# Mutating an antibody Fv against a dioxygenase ferredoxin subunit

The target is the 3-phenylpropionate/trans-cinnamate dioxygenase ferredoxin subunit from Chloroflexota.

Target sequence (residues cited without a prefix): MTEFIKAADLSDIREGKLYPVDIDGEPVCLTKIDGTIYAFSDNCTHISGPLNRGELDGCVITCPLHGARFDITNGKVLRGPARYDLITFPVKIEENSVLVGLPDDE

Starting Fv (heavy chain H: and light chain L:, each numbered sequentially): VH: EVQLVQSGAEVKKPGSSVKVSCKASGGTSNKYSISWVRQAPGQGLEWMGGIVPFLDMTNYAQKFQGRVTITADESTSTAYMELSSLRSEDTAVYYCARIDFDPDDIMIWGQGTLVTVSS VL: NFMLTQPHSVSESPGKTVTISCTRSSGDIGIKYVYWYQQRPGSAPTTVIYRDDERPSGVPDRFSGSIDSSSNSASLTISGLKTEDEADYYCQSYGSNVLALVFGGGTKLTVL

A model of the two together, with the target as the first chain:
Amino acid sequence: MTEFIKAADLSDIREGKLYPVDIDGEPVCLTKIDGTIYAFSDNCTHISGPLNRGELDGCVITCPLHGARFDITNGKVLRGPARYDLITFPVKIEENSVLVGLPDDE
Amino acid sequence: EVQLVQSGAEVKKPGSSVKVSCKASGGTSNKYSISWVRQAPGQGLEWMGGIVPFLDMTNYAQKFQGRVTITADESTSTAYMELSSLRSEDTAVYYCARIDFDPDDIMIWGQGTLVTVSS
Amino acid sequence: NFMLTQPHSVSESPGKTVTISCTRSSGDIGIKYVYWYQQRPGSAPTTVIYRDDERPSGVPDRFSGSIDSSSNSASLTISGLKTEDEADYYCQSYGSNVLALVFGGGTKLTVL
Repeated sequence: MTEFIKAADLSDIREGKLYPVDIDGEPVCLTKIDGTIYAFSDNCTHISGPLNRGELDGCVITCPLHGARFDITNGKVLRGPARYDLITFPVKIEENSVLVGLPDDE
Repeated sequence: EVQLVQSGAEVKKPGSSVKVSCKASGGTSNKYSISWVRQAPGQGLEWMGGIVPFLDMTNYAQKFQGRVTITADESTSTAYMELSSLRSEDTAVYYCARIDFDPDDIMIWGQGTLVTVSS
Repeated sequence: NFMLTQPHSVSESPGKTVTISCTRSSGDIGIKYVYWYQQRPGSAPTTVIYRDDERPSGVPDRFSGSIDSSSNSASLTISGLKTEDEADYYCQSYGSNVLALVFGGGTKLTVL
């Protein structure tokens, strides 16, 4: 059962900006692209580089360490040295609340 | 090729502090991490903490939080690990280990520094 | 928050092949890279495998790494064993950030 947890106020999320948030120990990054809120793991799948410190160009996030790239809409790795896809999370908007769904362990 | 040279062995009394240095030579990138890992006699590798200077980022293992301080002086290419309130179980070889992000993620280790805590 | 579990010791004869396992306690082994270090007595560790299965320059191709998702483990395989391969071997992966290193308990390889 996916548990949705409030991660931020919607009014605080600005277009094209990266918002790191810790949700029950999960490092999550939020952003808004063309009005849509995306949530993805803040950990690069190479060596856990902090993606919120990287560069966002459209829906492509670049890790600040070795330049691995991911599509934030589906998690697909686009450029190494990472080889594993980025974890993405479902988002719900309830009034001014951004809720992020965390997958069940198991 | 980056090489790490650590400060020499130390003998310390319980309750005191030790500060180990780790000097890098041959590296030119400011994009790197330094991790500190210790090894008690006959035991495995134990991560203590680390620093990524260009991100202004430090992290410490829970076991050492409050007793360990890790810093870097980029002008001398030297990192430091200070461990306070020493106990006999802190007797170990202390390693620094470095990754230069600009070529890859191969960890390079210093030679180790033996710290002996005895009364 | 996970652990990496290795066998305490393994032994094998020169010329044979040995495999050292590294089992992850929680979360999928395949979400982060695994690294392997060799440590000879009295010496610092050195990298023999990085990024699951790649070798640094100078490491012989008889060293190889692999990932097994079904057992949630990584493996270091050393073929054509030589007496100089006698050492302690550690697996390592990354935790919740680039500084959070997680080491396996280490495996003593004896070459008889």

Every structure and binding outcome here is a computed prediction, not a measurement.

## Trial 1: F to Y at H:54, L to R at H:55

With F to Y at position H:54 and L to R at H:55, predicted affinity drops sharply. The original CDR-H2 side chains rest on L65 and P50, respectively, and the variant cannot be reliably placed. Arginine near R53 may be repelled, although neither mutation is tested alone.

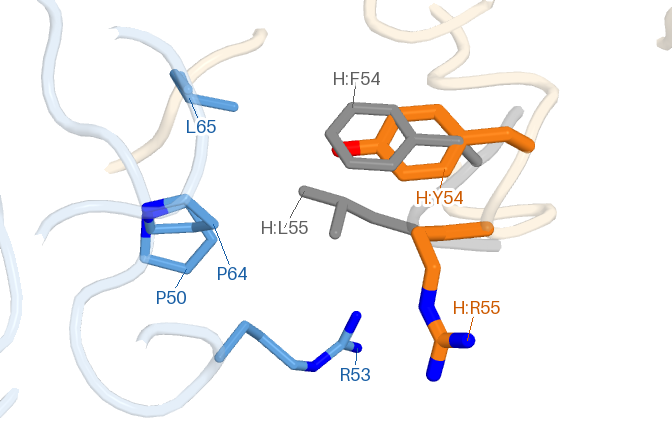
F to Y at H:54 and L to R at H:55, overlaid on the earlier pose near P50, R53 and L65, with old side chains gray, new ones orange and target residues blue. Each close-up shows one of several predicted models, with close polar atoms joined by dashes; the text follows the consensus of the predictions, so the two can differ.

## Trial 2: G to S at L:30, S to N at L:96

Modeling G to S at position L:30 with S to N at L:96 appears to enhance binding. Serine settles against Y84, which glycine only grazes. Asparagine keeps the backbone hydrogen bond with N43, adds one to the G25 backbone and lies against P27. Either gain could explain the result, and this variant becomes the incumbent.

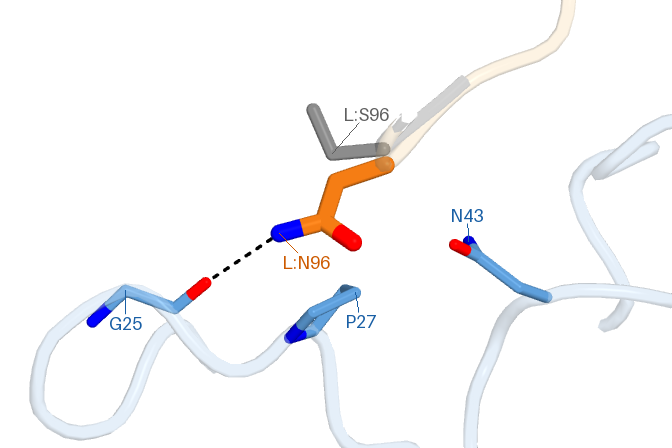
S to N at L:96, beside G25, P27 and N43.

## Trial 3: D to S at H:105, S to M at L:30

D to S at position H:105 with S to M at L:30 is expected to come out behind the incumbent. H:D105 hydrogen-bonds to H46 and touches I47, whereas the shorter serine holds no lasting contact. Methionine still meets Y84, so the missing aspartate is the likelier cause.

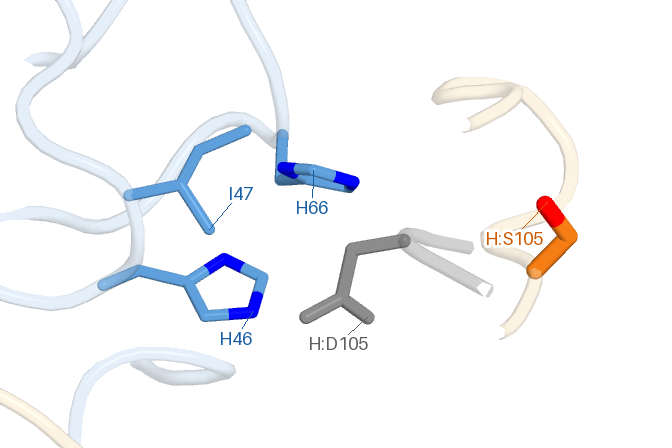
D to S at H:105, with H46, I47 and H66.

## Trial 4: Y to G at L:94, N to E at L:97

Applied together, Y to G at position L:94 and N to E at L:97 are predicted to be very detrimental. L:Y94 leans on I47, while L:N97 only skims the target. No dependable pose emerges, but glycine removes the ring and could loosen CDR-L3.

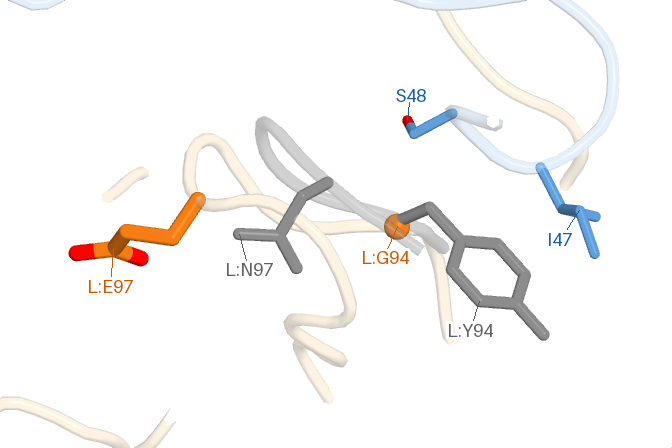
Y to G at L:94 and N to E at L:97, overlaid on the earlier pose near I47 and S48.

## Trial 5: Y to D at L:94, N to D at L:96

Carrying Y to D at position L:94 and N to D at L:96, the binder is predicted to badly underperform the incumbent. Its placement is uncertain. The old residues contact I47 and P27, and burying carboxylates against such nonpolar groups is probably costly.

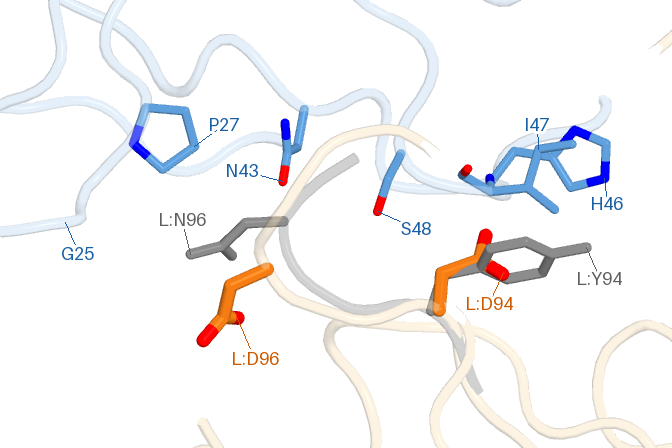
Y to D at L:94 and N to D at L:96, overlaid on the earlier pose near P27, N43 and I47.

## Trial 6: M to A at H:57, K to H at L:32

For M to A at position H:57 and K to H at L:32, computed affinity is far down. H:M57 only brushes the target, but L:K32 runs along N43, T45 and S48, hydrogen-bonding to the last. Histidine may lack the reach, though there is no trustworthy pose to check.

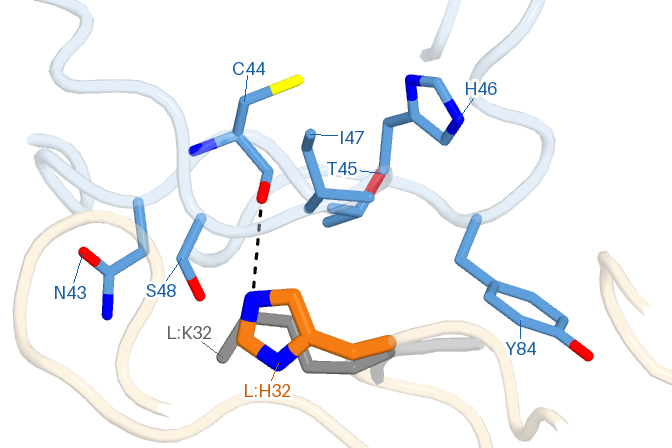
K to H at L:32, near N43, T45 and S48.

## Trial 7: D to L at H:102, Y to M at L:33

Here the model takes D to L at position H:102 and Y to M at L:33, and binding appears to improve. Methionine gives up tyrosine's Y84 contact and hydrogen bonds to P81 and R83, but stays against H46, A82 and R83 and pairs its backbone with that of H46. Nearby, L:Y35 and L:R51 engage H46, and L:E54 gains a salt bridge to R83.

H:L102 merely grazes L65, so the flexible methionine may be letting the light chain seat better, although removing the aspartate's charge could also help. Both mutations carry forward.

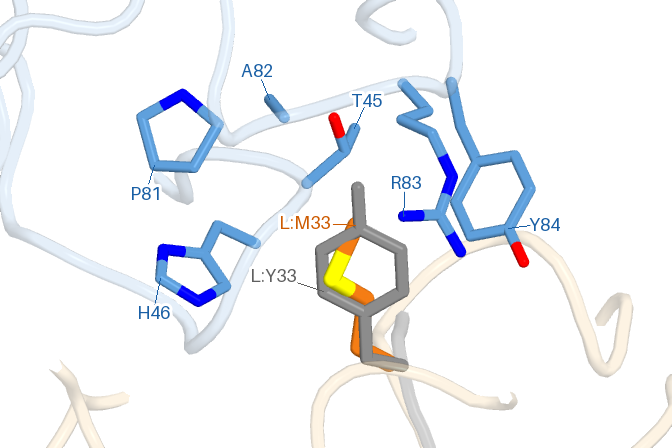
Y to M at L:33, among H46, P81, A82, R83 and Y84.

## Trial 8: I to E at H:99, D to N at L:28

I to E at position H:99 with D to N at L:28 is expected to finish ahead of the incumbent. Glutamate hydrogen-bonds to H66, where isoleucine has no stable contact, and H:L102 takes over from H:F101 in making a backbone bond to that histidine. Neither residue at L:28 engages the target, which points to glutamate as the likelier contributor. Both mutations join the incumbent.

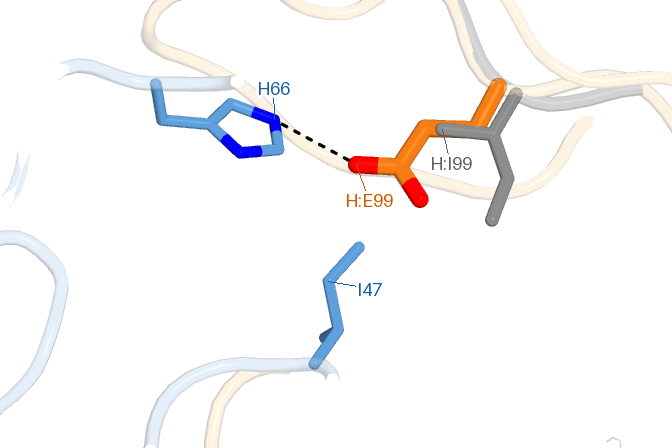
I to E at H:99, with I47 and H66.

## Trial 9: L to T at H:102, M to I at L:33

In this binder, L to T at position H:102 and M to I at L:33 are predicted to hurt binding. Both keep their backbone hydrogen bonds, but isoleucine trades A82 and R83 for I47, while L:Y35 and H:E99 lose their bonds to the histidines. A branched side chain may fit less well at L:33.

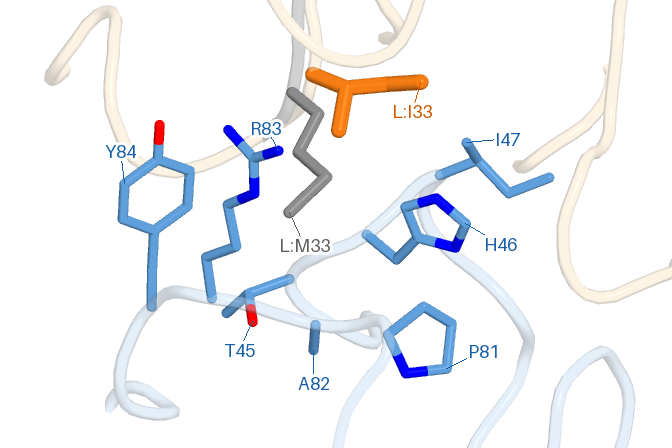
M to I at L:33, near H46, I47, A82 and R83.

## Trial 10: F to W at H:54, M to T at L:33

The binder carrying F to W at position H:54 and M to T at L:33 trails the incumbent in predicted binding. Tryptophan sits on P64 instead of L65. Threonine holds H46 but seems too short for A82 and R83. Either change could be responsible.

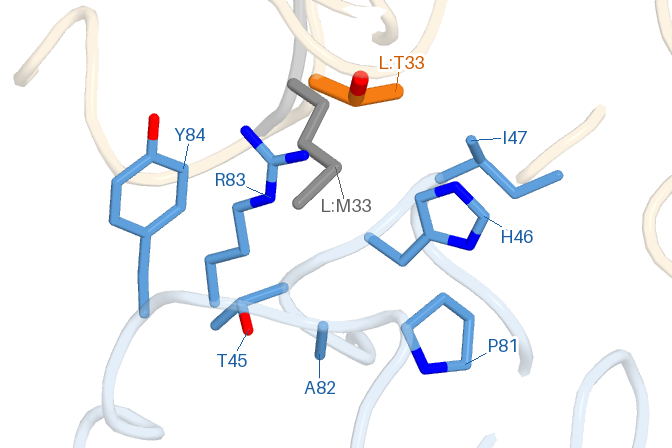
M to T at L:33, near H46, A82 and R83.

## Trial 11: E to I at H:99, M to Y at L:33

With E to I at position H:99 and M to Y at L:33, predicted affinity falls steeply. Tyrosine recovers its old contacts, but the backbone pairing with H46 and the glutamate's bond to H66 disappear. Since H:L102 and L:N28 remain, this double reversion supports the value of H:E99 and L:M33 as a pair, without separating them.

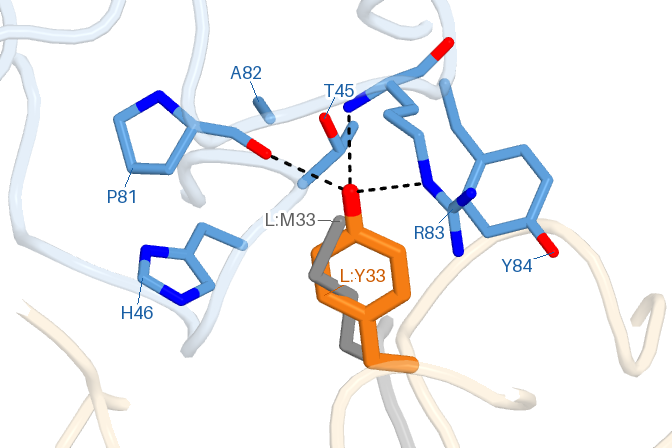
M to Y at L:33, among H46, P81, R83 and Y84.

## Trial 12: D to E at L:53, N to S at L:96

Modeled together, D to E at position L:53 and N to S at L:96 appear to impair binding severely. Glutamate preserves the R83 salt bridge, while serine keeps N43 but loses G25 and P27. H:E99 and H:L102 also lose their bonds to H66, so the damage may extend beyond the mutated sites.

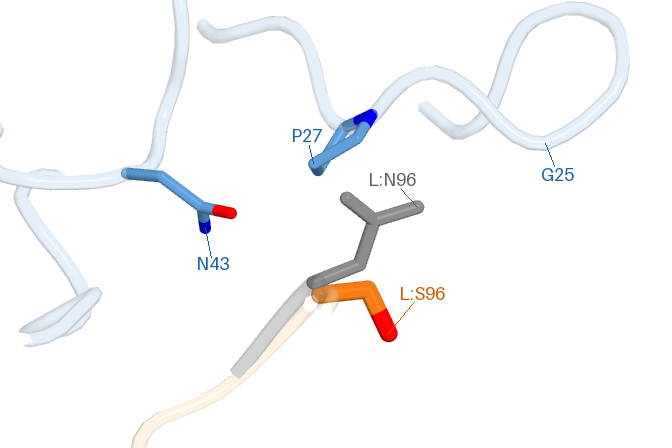
N to S at L:96, beside G25, P27 and N43.

## Trial 13: K to E at L:32, V to P at L:98

K to E at position L:32 with V to P at L:98 is expected to land far behind the incumbent. Both old residues hydrogen-bond to S48, valine through its backbone. The variant has no reliable placement, but a reversed charge and a proline, which lacks an amide hydrogen, could undo that grip.

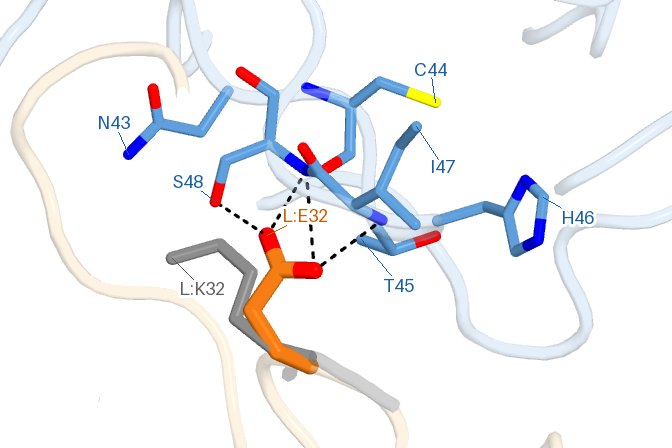
K to E at L:32, near N43, T45 and S48.

## Trial 14: M to L at L:33, R to Q at L:51

Applied to the incumbent, M to L at position L:33 and R to Q at L:51 are predicted to be detrimental. Leucine retains H46 and R83 but swaps A82 for Y84. Glutamine keeps the backbone bond with R83 yet loses arginine's packing against H46 and P81, plausibly the greater cost.

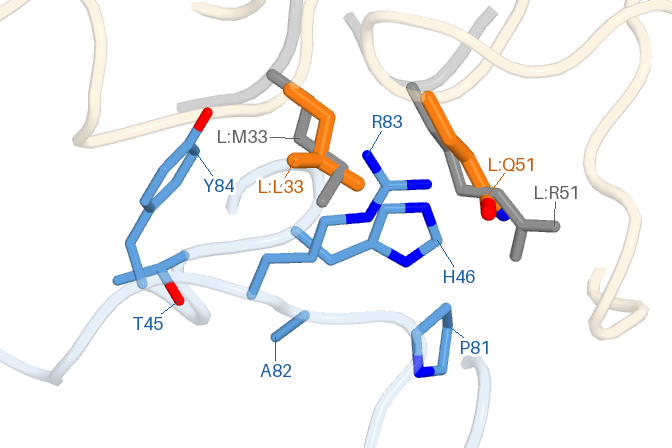
M to L at L:33 and R to Q at L:51, with H46, P81, A82, R83 and Y84.

## Trial 15: N to S at L:96, V to P at L:98

Bearing N to S at position L:96 and V to P at L:98, the binder is predicted to underperform the incumbent. Serine touches P27 but makes neither of asparagine's hydrogen bonds. Proline loses I47, L65 and the backbone pairing with S48. The drop is smaller than in trials 12 and 13, hinting that the glutamates at L:53 and L:32 do harm of their own.

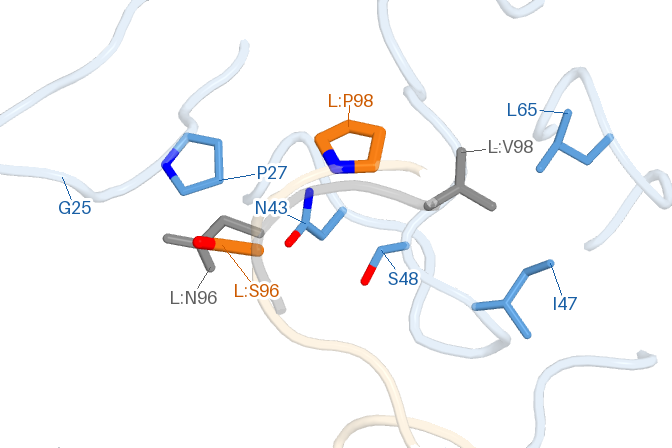
N to S at L:96 and V to P at L:98, with P27, N43, I47, S48 and L65.

## Trial 16: R to Y at L:51, V to M at L:98

For R to Y at position L:51 and V to M at L:98, computed affinity is down. Tyrosine keeps H46 and R83 but not P81. Methionine lies on P50, abandoning I47, L65 and S48, perhaps because it is too long for valine's niche. CDR-H3 also loses hydrogen bonds to both histidines.

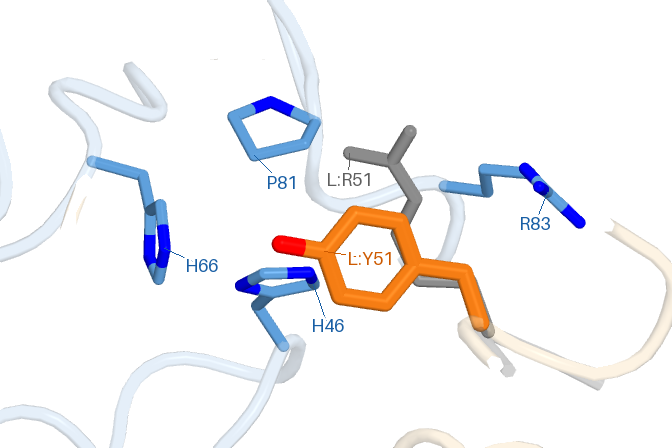
R to Y at L:51, with H46, H66, P81 and R83.

## Trial 17: E to M at L:54, Y to V at L:94

In the model, E to M at position L:54 with Y to V at L:94 appears to weaken binding greatly. No convincing pose is found. Methionine cannot replace the salt bridge to R83, and valine may not cover I47 as tyrosine does. Every replacement of L:Y94 fares very poorly, though always alongside another mutation.

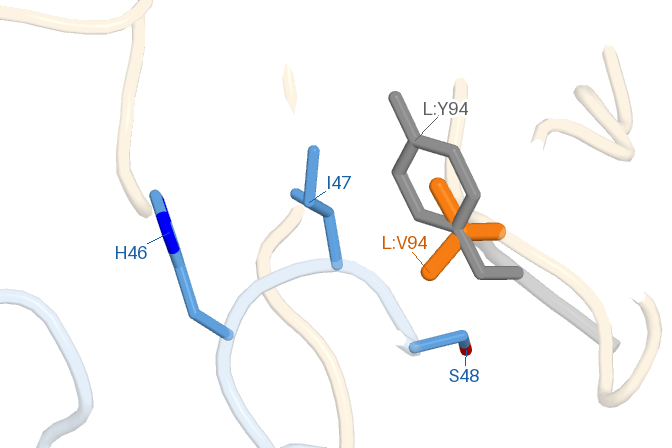
Y to V at L:94, near H46, I47 and S48.

## Trial 18: S to K at L:26, E to W at L:54

S to K at position L:26 with E to W at L:54 is expected to fall behind the incumbent. Neither residue at L:26 engages the target, while tryptophan only brushes R83. The lost salt bridge is the simplest explanation.

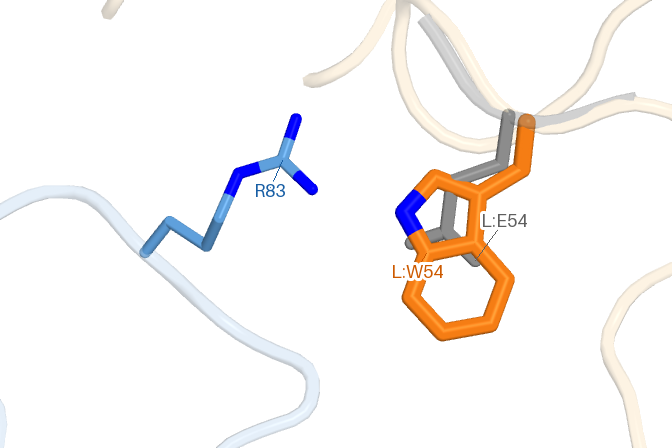
E to W at L:54, beside R83.

## What this target wants from a binder

The best design is that of trial 8, with a confidently modeled interface and far better predicted binding than the start. It carries H:E99, H:L102, L:N28, L:S30, L:M33 and L:N96.

Final sequence: VH: EVQLVQSGAEVKKPGSSVKVSCKASGGTSNKYSISWVRQAPGQGLEWMGGIVPFLDMTNYAQKFQGRVTITADESTSTAYMELSSLRSEDTAVYYCAREDFLPDDIMIWGQGTLVTVSS VL: NFMLTQPHSVSESPGKTVTISCTRSSGNISIKMVYWYQQRPGSAPTTVIYRDDERPSGVPDRFSGSIDSSSNSASLTISGLKTEDEADYYCQSYGNNVLALVFGGGTKLTVL

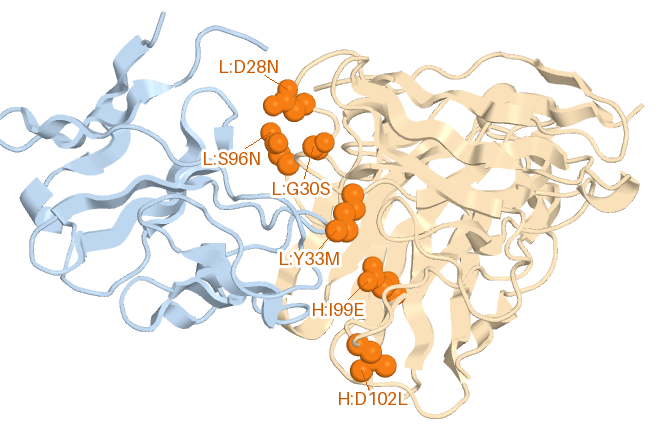
The whole final complex, with the target pale blue, the binder pale orange and the mutated side chains as orange spheres.

The predictions favor hydrogen-bond partners for the target's histidines: H:E99 for H66, and H:D105 and L:Y35 for H46. They favor acids at L:52 through L:54 around R83, a flexible methionine at L:33 and arginine at L:51 against H46 and P81. The nonpolar patch of I47, P50 and L65 suits the rings of L:Y94, H:F54 and H:F101 and the aliphatic L:V98 and H:L55. Lysine at L:32 and asparagine at L:96 supply the polar contacts around N43, S48 and G25.

They argue against removing the ring at L:94, placing proline or a long side chain at L:98, putting branched or aromatic residues at L:33, and giving up the native charge at L:32, L:54 or H:105. Because the mutations come in pairs, each single-position preference remains an inference.